# Substitutions in an antibody Fv against a nucleotidyl transferase domain

The starting antibody Fv covered a largely helical surface of a polymerase nucleotidyl transferase domain-containing protein, where acidic side chains lay beside a tryptophan, a leucine and a short nonpolar loop. All structures and binding changes described here were predicted by computation, and none was measured experimentally.

Target: MAMTEEGLIEEAGRRLTAAAPDADIILFGSRARGEARPDSDLDLLVIEPDFARRGEEYGRLRKELRGLDVAIDLVIYRRREAEEWGDVPGSFLNRVLGEGRVLAGT

Starting Fv: VH: QVQLVQSGAEVKKPGSSVKVSCKASGYTSTPYSVNWVRQAPGQGLEYLGIIPTSYGVANYNEKFKGRVTITADKSTSTAYMELSSLRSEDTAVYYCARIGLHPIFKGSGLNVWGQGTMVTVSS VL: DVVMTQSPLSLPVTLGQPASISCRSSQSLLESGGYTQLYWFQQRPGQSPRRLIYQVSNRDSGVPDRFSGSGSGTDFTLKISRVEAEDVGVYYCMQVGEDGYTFGQGTKLEIK

Structure prediction before any mutation:
């Protein structure tokens, strides 16, 4: 049985929290704005305290999202990168943090 | 104990330029962004722009685009704001600041303001 | 551009009494997901501004609990439950938009 949109979002958040328990996880894009179509990507931002290599960490988190019945757009940042850019008006991070729905974190 | 220390007061003539420095001191070793805000005597605060220091490309308040230049020198942990074609209405205290705007920004070293630099423009 | 309007601009208060400062935006600051990027700053005489309240109602570290922020949409309020001598200064609201930060005109709080 196919999951609902909210069920997919909740499951993705749960998997990412399990794989990165100290991360902030944010839904952004059309689904966060309430403008999504059924075939829209699930846009997810993961902000972790740190990680060694971006490509390896992306692959690790991407692997945890296998099997969800939706196209996933995953973006990862170190917290210090988010703190540098998140306050810059017009930046990707400023927009995502302003429009996004926090799925996990404090 | 992160601090932002600004250059000293300046007196300038109309039509000239001023360049204010803002040096981060203490245990700052990571990339950061620096905001610039000014306050004319008896007036409120006015945003000029911000620079994320790791890439050195500033974002400006459109009101000041073309007159303000914001730069950073990572080797000295110093940001700069230069305002050109000065007029008497540019007389103000100029502040640099690190501001954390989103709830995920809980770090120490955010919400730090420099002491301010008085720039007086007069004949 | 968003215009931020504070009232009153001057607020004389008796020591120990409450104070209330209003901030109104020309357009709604409510974003998707329930965020509102509205901030309060305090500038004591002769000092640099400091952030008091972030995102409407959250006190910054070291800010006494007699300060509280509230509001939504276009109307926001900073309250001080019991004014102390150290609270003298100018208070600013600020919003964040695509074009940068916009401050209100400031409210000068002083003791009668």

Heavy- and light-chain residues carry the prefixes H: and L: and are numbered sequentially along each chain; target residues have no prefix. Initially, CDR-H1 and CDR-H2 gathered around E84, CDR-H3 reached D87 and L97, and the light chain lay against P89, G98 and R33.

## 1. H:S54->R + H:G107->D

Predicted binding was much weaker after H:S54->R + H:G107->D, leaving the starting design as the incumbent. H:S54 had hydrogen-bonded to E84 through both backbone and side chain, whereas H:G107 had no persistent contact. The variant could not be placed reliably, so its contacts offered no explanation.

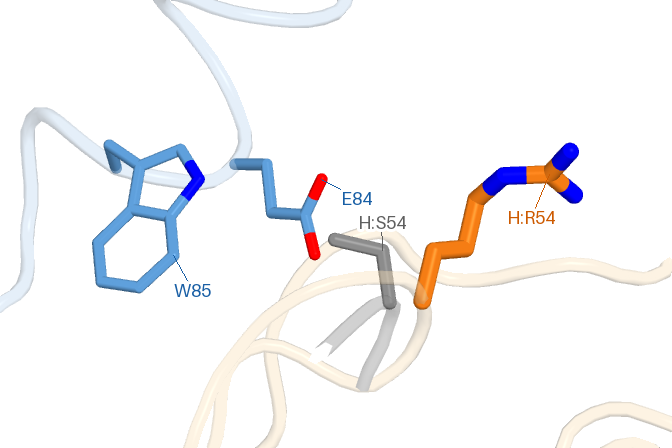
H:S54->R, with the old side chain in gray, the new one in orange, and target residues E84 and W85 in blue. The close-ups each come from a single predicted structure, whose polar contacts are dashed; the text goes by what most predictions agree on, which may be fewer bonds.

## 2. H:P52->A + H:Y55->E

The calculation favored H:P52->A + H:Y55->E, and both substitutions were carried forward. In CDR-H2, alanine kept proline's packing against E84 and W85 but not V88, while glutamate replaced tyrosine against W85. H:P31 also loosened from E84. These contacts did not explain the gain.

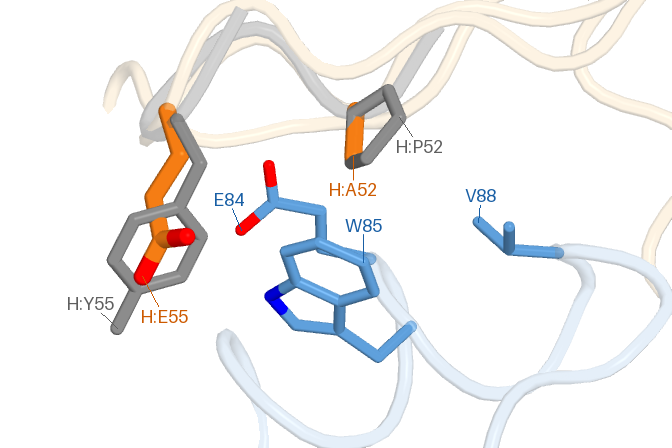
H:P52->A + H:Y55->E beside E84, W85 and V88.

## 3. H:P103->D + L:Y35->N

With H:P103->D + L:Y35->N, predicted affinity decreased sharply, and the pair was discarded. H:P103 had made no lasting contact, and L:Y35 had rested on G98 and E99. No dependable binding mode emerged. Removing proline may have loosened CDR-H3, but neither substitution was tested alone.

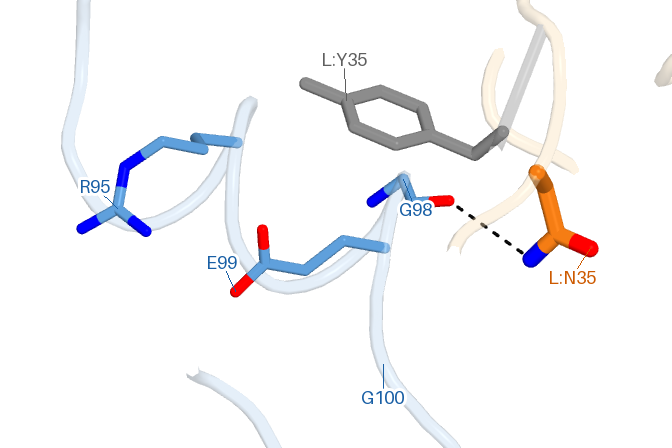
L:Y35->N near G98, E99 and G100.

## 4. H:A52->Y + H:T53->H

H:A52->Y + H:T53->H was strongly disfavored by the calculation and was dropped. H:A52 had sat against E84 and W85, with the H:T53 backbone bonded to E84. Two rings may have crowded this close approach, although the variant's placement was too uncertain to tell.

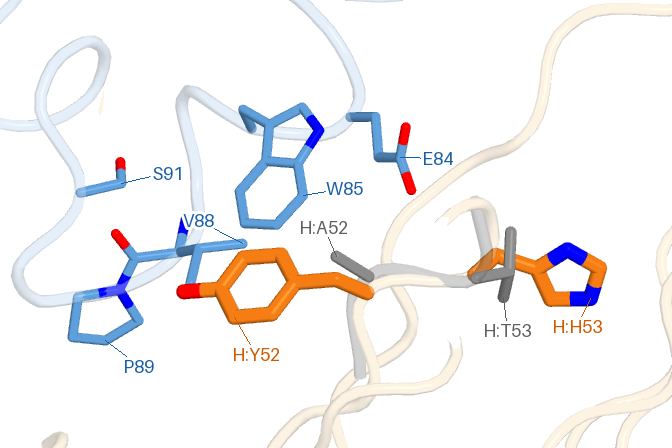
H:A52->Y + H:T53->H laid onto the earlier design's pose, near E84, W85 and V88.

## 5. H:S33->K + L:Y35->L

Combining H:S33->K + L:Y35->L made predicted binding far weaker, so the incumbent stood. The substitutions removed a small residue hydrogen-bonded to the E84 backbone and a ring lying on G98 and E99. Although lysine complemented the local negative charge, no trustworthy complex was obtained.

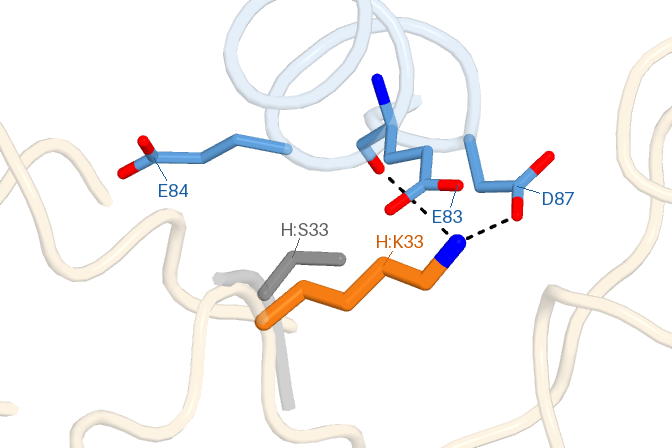
H:S33->K beside E83, E84 and D87.

## 6. H:S33->G + L:V96->I

H:S33->G + L:V96->I caused a large decrease in predicted affinity and was not kept. Glycine lacked serine's bond to E84, and L:I96 only grazed D87 and N94, whereas valine had packed against P89. The H:R98 bond to E83, the L:Q37 bond to N94 and H:L101 packing against D87 also disappeared, suggesting a disturbance across both chains.

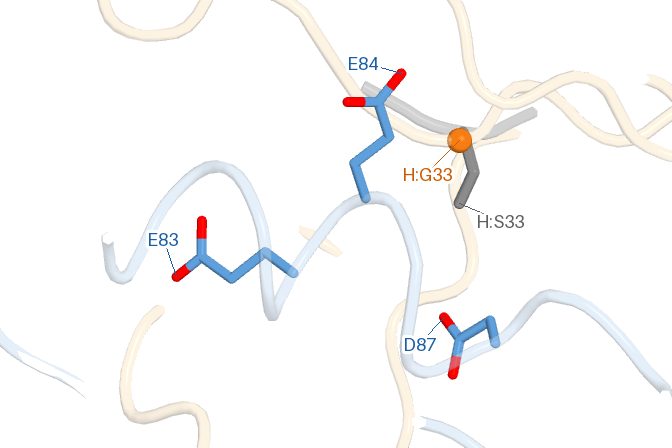
H:S33->G with E83, E84 and D87.

## 7. H:Y32->H + H:S33->R

The calculation heavily disfavored H:Y32->H + H:S33->R, and the incumbent remained. Histidine lost tyrosine's faint contact with E84, while arginine bonded to the E83 and E84 backbones. However, H:A52 packing and an H:S54 hydrogen bond to E84 were lost, as was the H:R98 bond to E83. The long side chain may have displaced its neighbors.

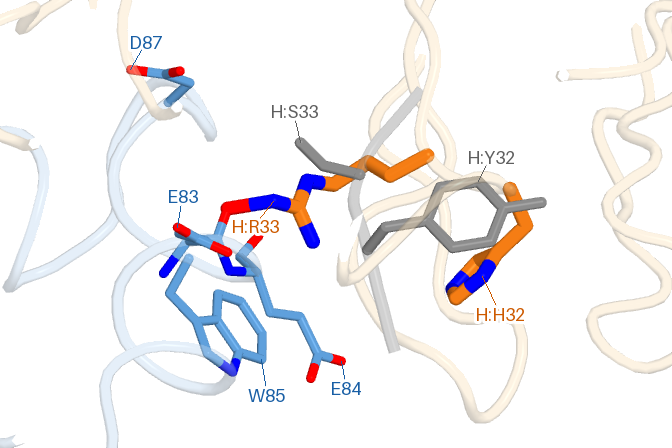
H:Y32->H + H:S33->R near E83, E84, W85 and D87.

## 8. H:S29->K + H:P31->R

After H:S29->K + H:P31->R, predicted binding was much weaker, and neither substitution was retained. Lysine brushed E83, where serine had made no stable contact. Arginine turned proline's marginal contact with E84 into a salt bridge but also approached the positive R80. That repulsion, with lost hydrogen bonds from H:R98 and L:Q37, plausibly outweighed the new pairing.

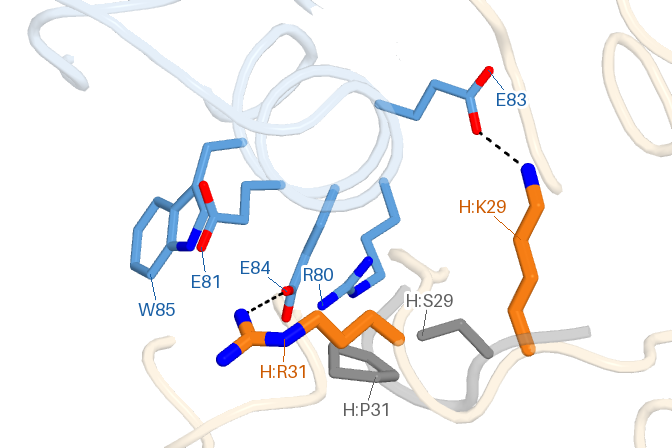
H:S29->K + H:P31->R beside R80, E83 and E84.

## 9. H:I50->W + H:V57->Y

Predicted affinity decreased with H:I50->W + H:V57->Y, leaving the incumbent unchanged. Tryptophan lay against V88 and P89 rather than D87 and V88, and tyrosine gave up valine's contact with W85. Renewed H:P31 packing against E84 and an H:H102 bond to the N94 backbone apparently did not compensate.

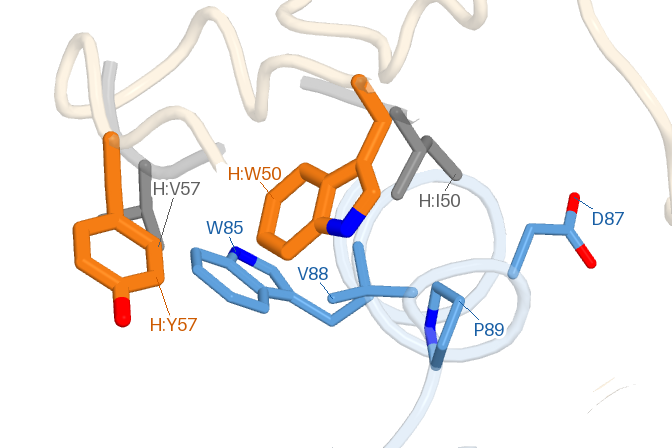
H:I50->W + H:V57->Y with W85, D87, V88 and P89.

## 10. H:P31->L + H:S54->D

H:P31->L + H:S54->D gave weaker predicted binding and was set aside. Neither new residue engaged the target consistently. Proline had only skimmed E84, but serine had formed two hydrogen bonds to it, and a carboxylate in its place may have been repelled.

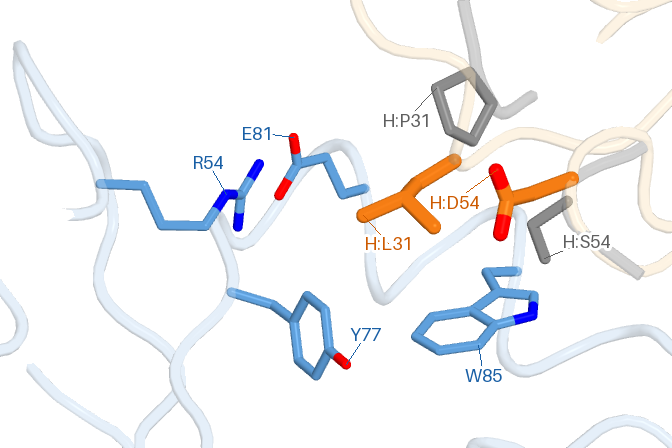
H:P31->L + H:S54->D near target Y77, E81 and W85, with the old binder laid onto the new pose.

## 11. H:A52->H + H:F105->G

A steep decrease in predicted affinity followed H:A52->H + H:F105->G, and the incumbent was retained. Histidine met V88 instead of E84 and W85. Glycine gave up phenylalanine's packing against A82, E83 and L97, scarcely reaching D24 and T106. H:P31 and H:I104 gained contacts while H:I50, H:R98 and L:Y101 lost some, consistent with a shifted Fv.

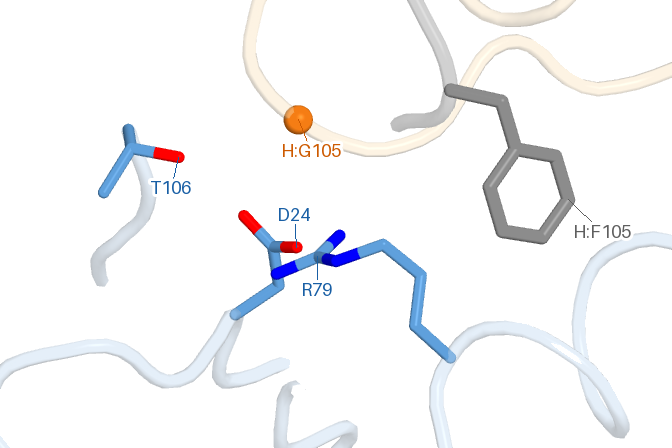
H:F105->G near D24, R79 and T106, with the old binder laid onto the new pose.

## 12. H:F105->L + L:Y35->N

H:F105->L + L:Y35->N gave stronger predicted binding and became the incumbent. Leucine kept the nonpolar contact with L97 and exchanged A82 and E83 for D24. Asparagine stayed on G98, left E99 and bonded to the G100 backbone. H:R98 gained a salt bridge with E83, and H:K106 bonded to P21 and D24, so a wider polar network may have helped. Because L:N35 was tolerated here, H:P103->D became the likelier liability in step 3.

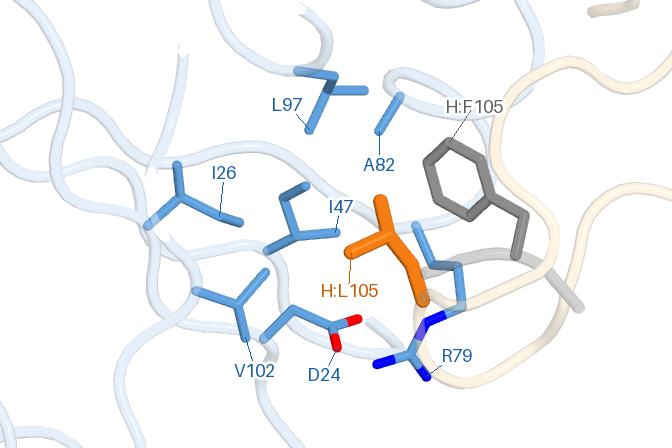
H:F105->L among D24, I47, A82 and L97.

## 13. H:Y32->P + H:T53->V

Predicted affinity increased with H:Y32->P + H:T53->V, and both were adopted. Proline nestled against R80, E83 and E84, where tyrosine had hardly engaged, and valine preserved threonine's backbone bond to E84. New backbone bonds joined H:T30 to R80 and H:E55 to E84, although H:S33 left E84 and H:S54 lost its side-chain bond. The loops may have reseated so that backbone bonds replaced those of the serines.

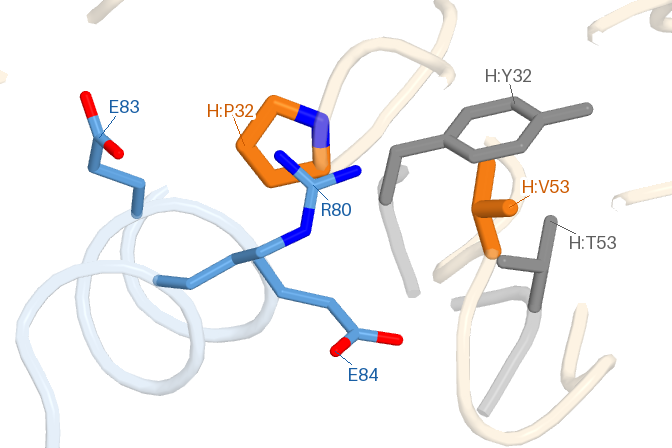
H:Y32->P + H:T53->V beside R80, E83 and E84.

## 14. H:R98->N + L:S32->Q

H:R98->N + L:S32->Q was disfavored by the calculation and was not adopted. Arginine had packed against E83, bonded to its backbone and formed a salt bridge with D87; the shorter, neutral asparagine merely grazed D87. L:Q32 kept serine's contact with target R33, and H:L105 and L:N35 gained contacts, making the missing arginine the more probable cause.

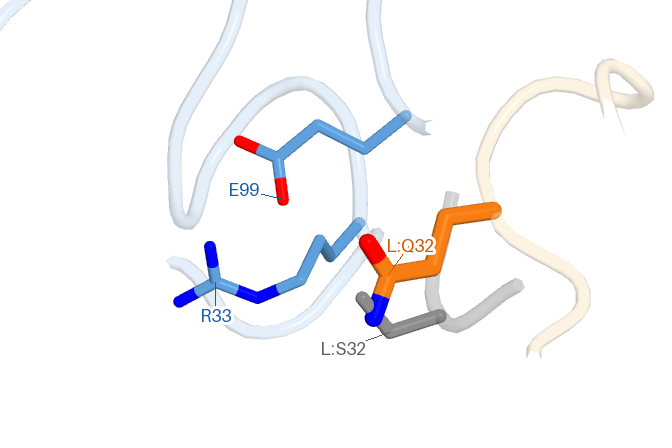
L:S32->Q near target R33 and E99.

## The resulting design and the target's preferences

The best design came from step 13 and combined H:Y32->P + H:P52->A + H:T53->V + H:Y55->E + H:F105->L + L:Y35->N. Its predicted binding was far stronger than that of the starting Fv, and its interface was modelled with confidence.

Final Fv: VH: QVQLVQSGAEVKKPGSSVKVSCKASGYTSTPPSVNWVRQAPGQGLEYLGIIAVSEGVANYNEKFKGRVTITADKSTSTAYMELSSLRSEDTAVYYCARIGLHPILKGSGLNVWGQGTMVTVSS VL: DVVMTQSPLSLPVTLGQPASISCRSSQSLLESGGNTQLYWFQQRPGQSPRRLIYQVSNRDSGVPDRFSGSGSGTDFTLKISRVEAEDVGVYYCMQVGEDGYTFGQGTKLEIK

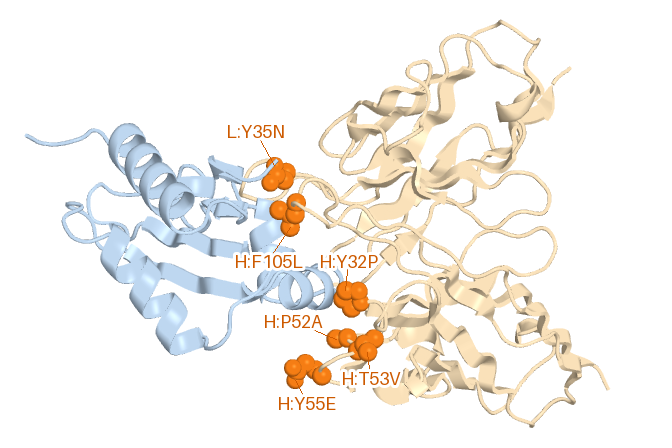
The final complex, with the target in pale blue, the binder in pale orange and side chains differing from the start as orange spheres.

Because substitutions came in pairs, preferences at single positions remained inferences. The predictions favored holding E84 through the backbone of H:V53, H:S54 and H:E55, with compact H:P32 and H:A52 alongside and aliphatic H:I50 and H:V57 against V88 and W85. They also favored a long cation at H:R98 for E83 and D87, with further bonds to D87 from H:L101 and L:Y101. Toward the edge, they favored hydrophobic H:L105 on L97 and hydrogen-bonding side chains at H:K106 and L:N35 for the target backbone.

The predictions disfavored variants with rings at H:52, larger aromatics at H:50 and H:57, charge at H:54, glycine at H:105, or replacements of H:S33 or H:P103. Despite the acidic surface, every variant that added lysine or arginine to CDR-H1 or CDR-H2 fared much worse; in those loops, the calculation favored close fit and backbone hydrogen bonds.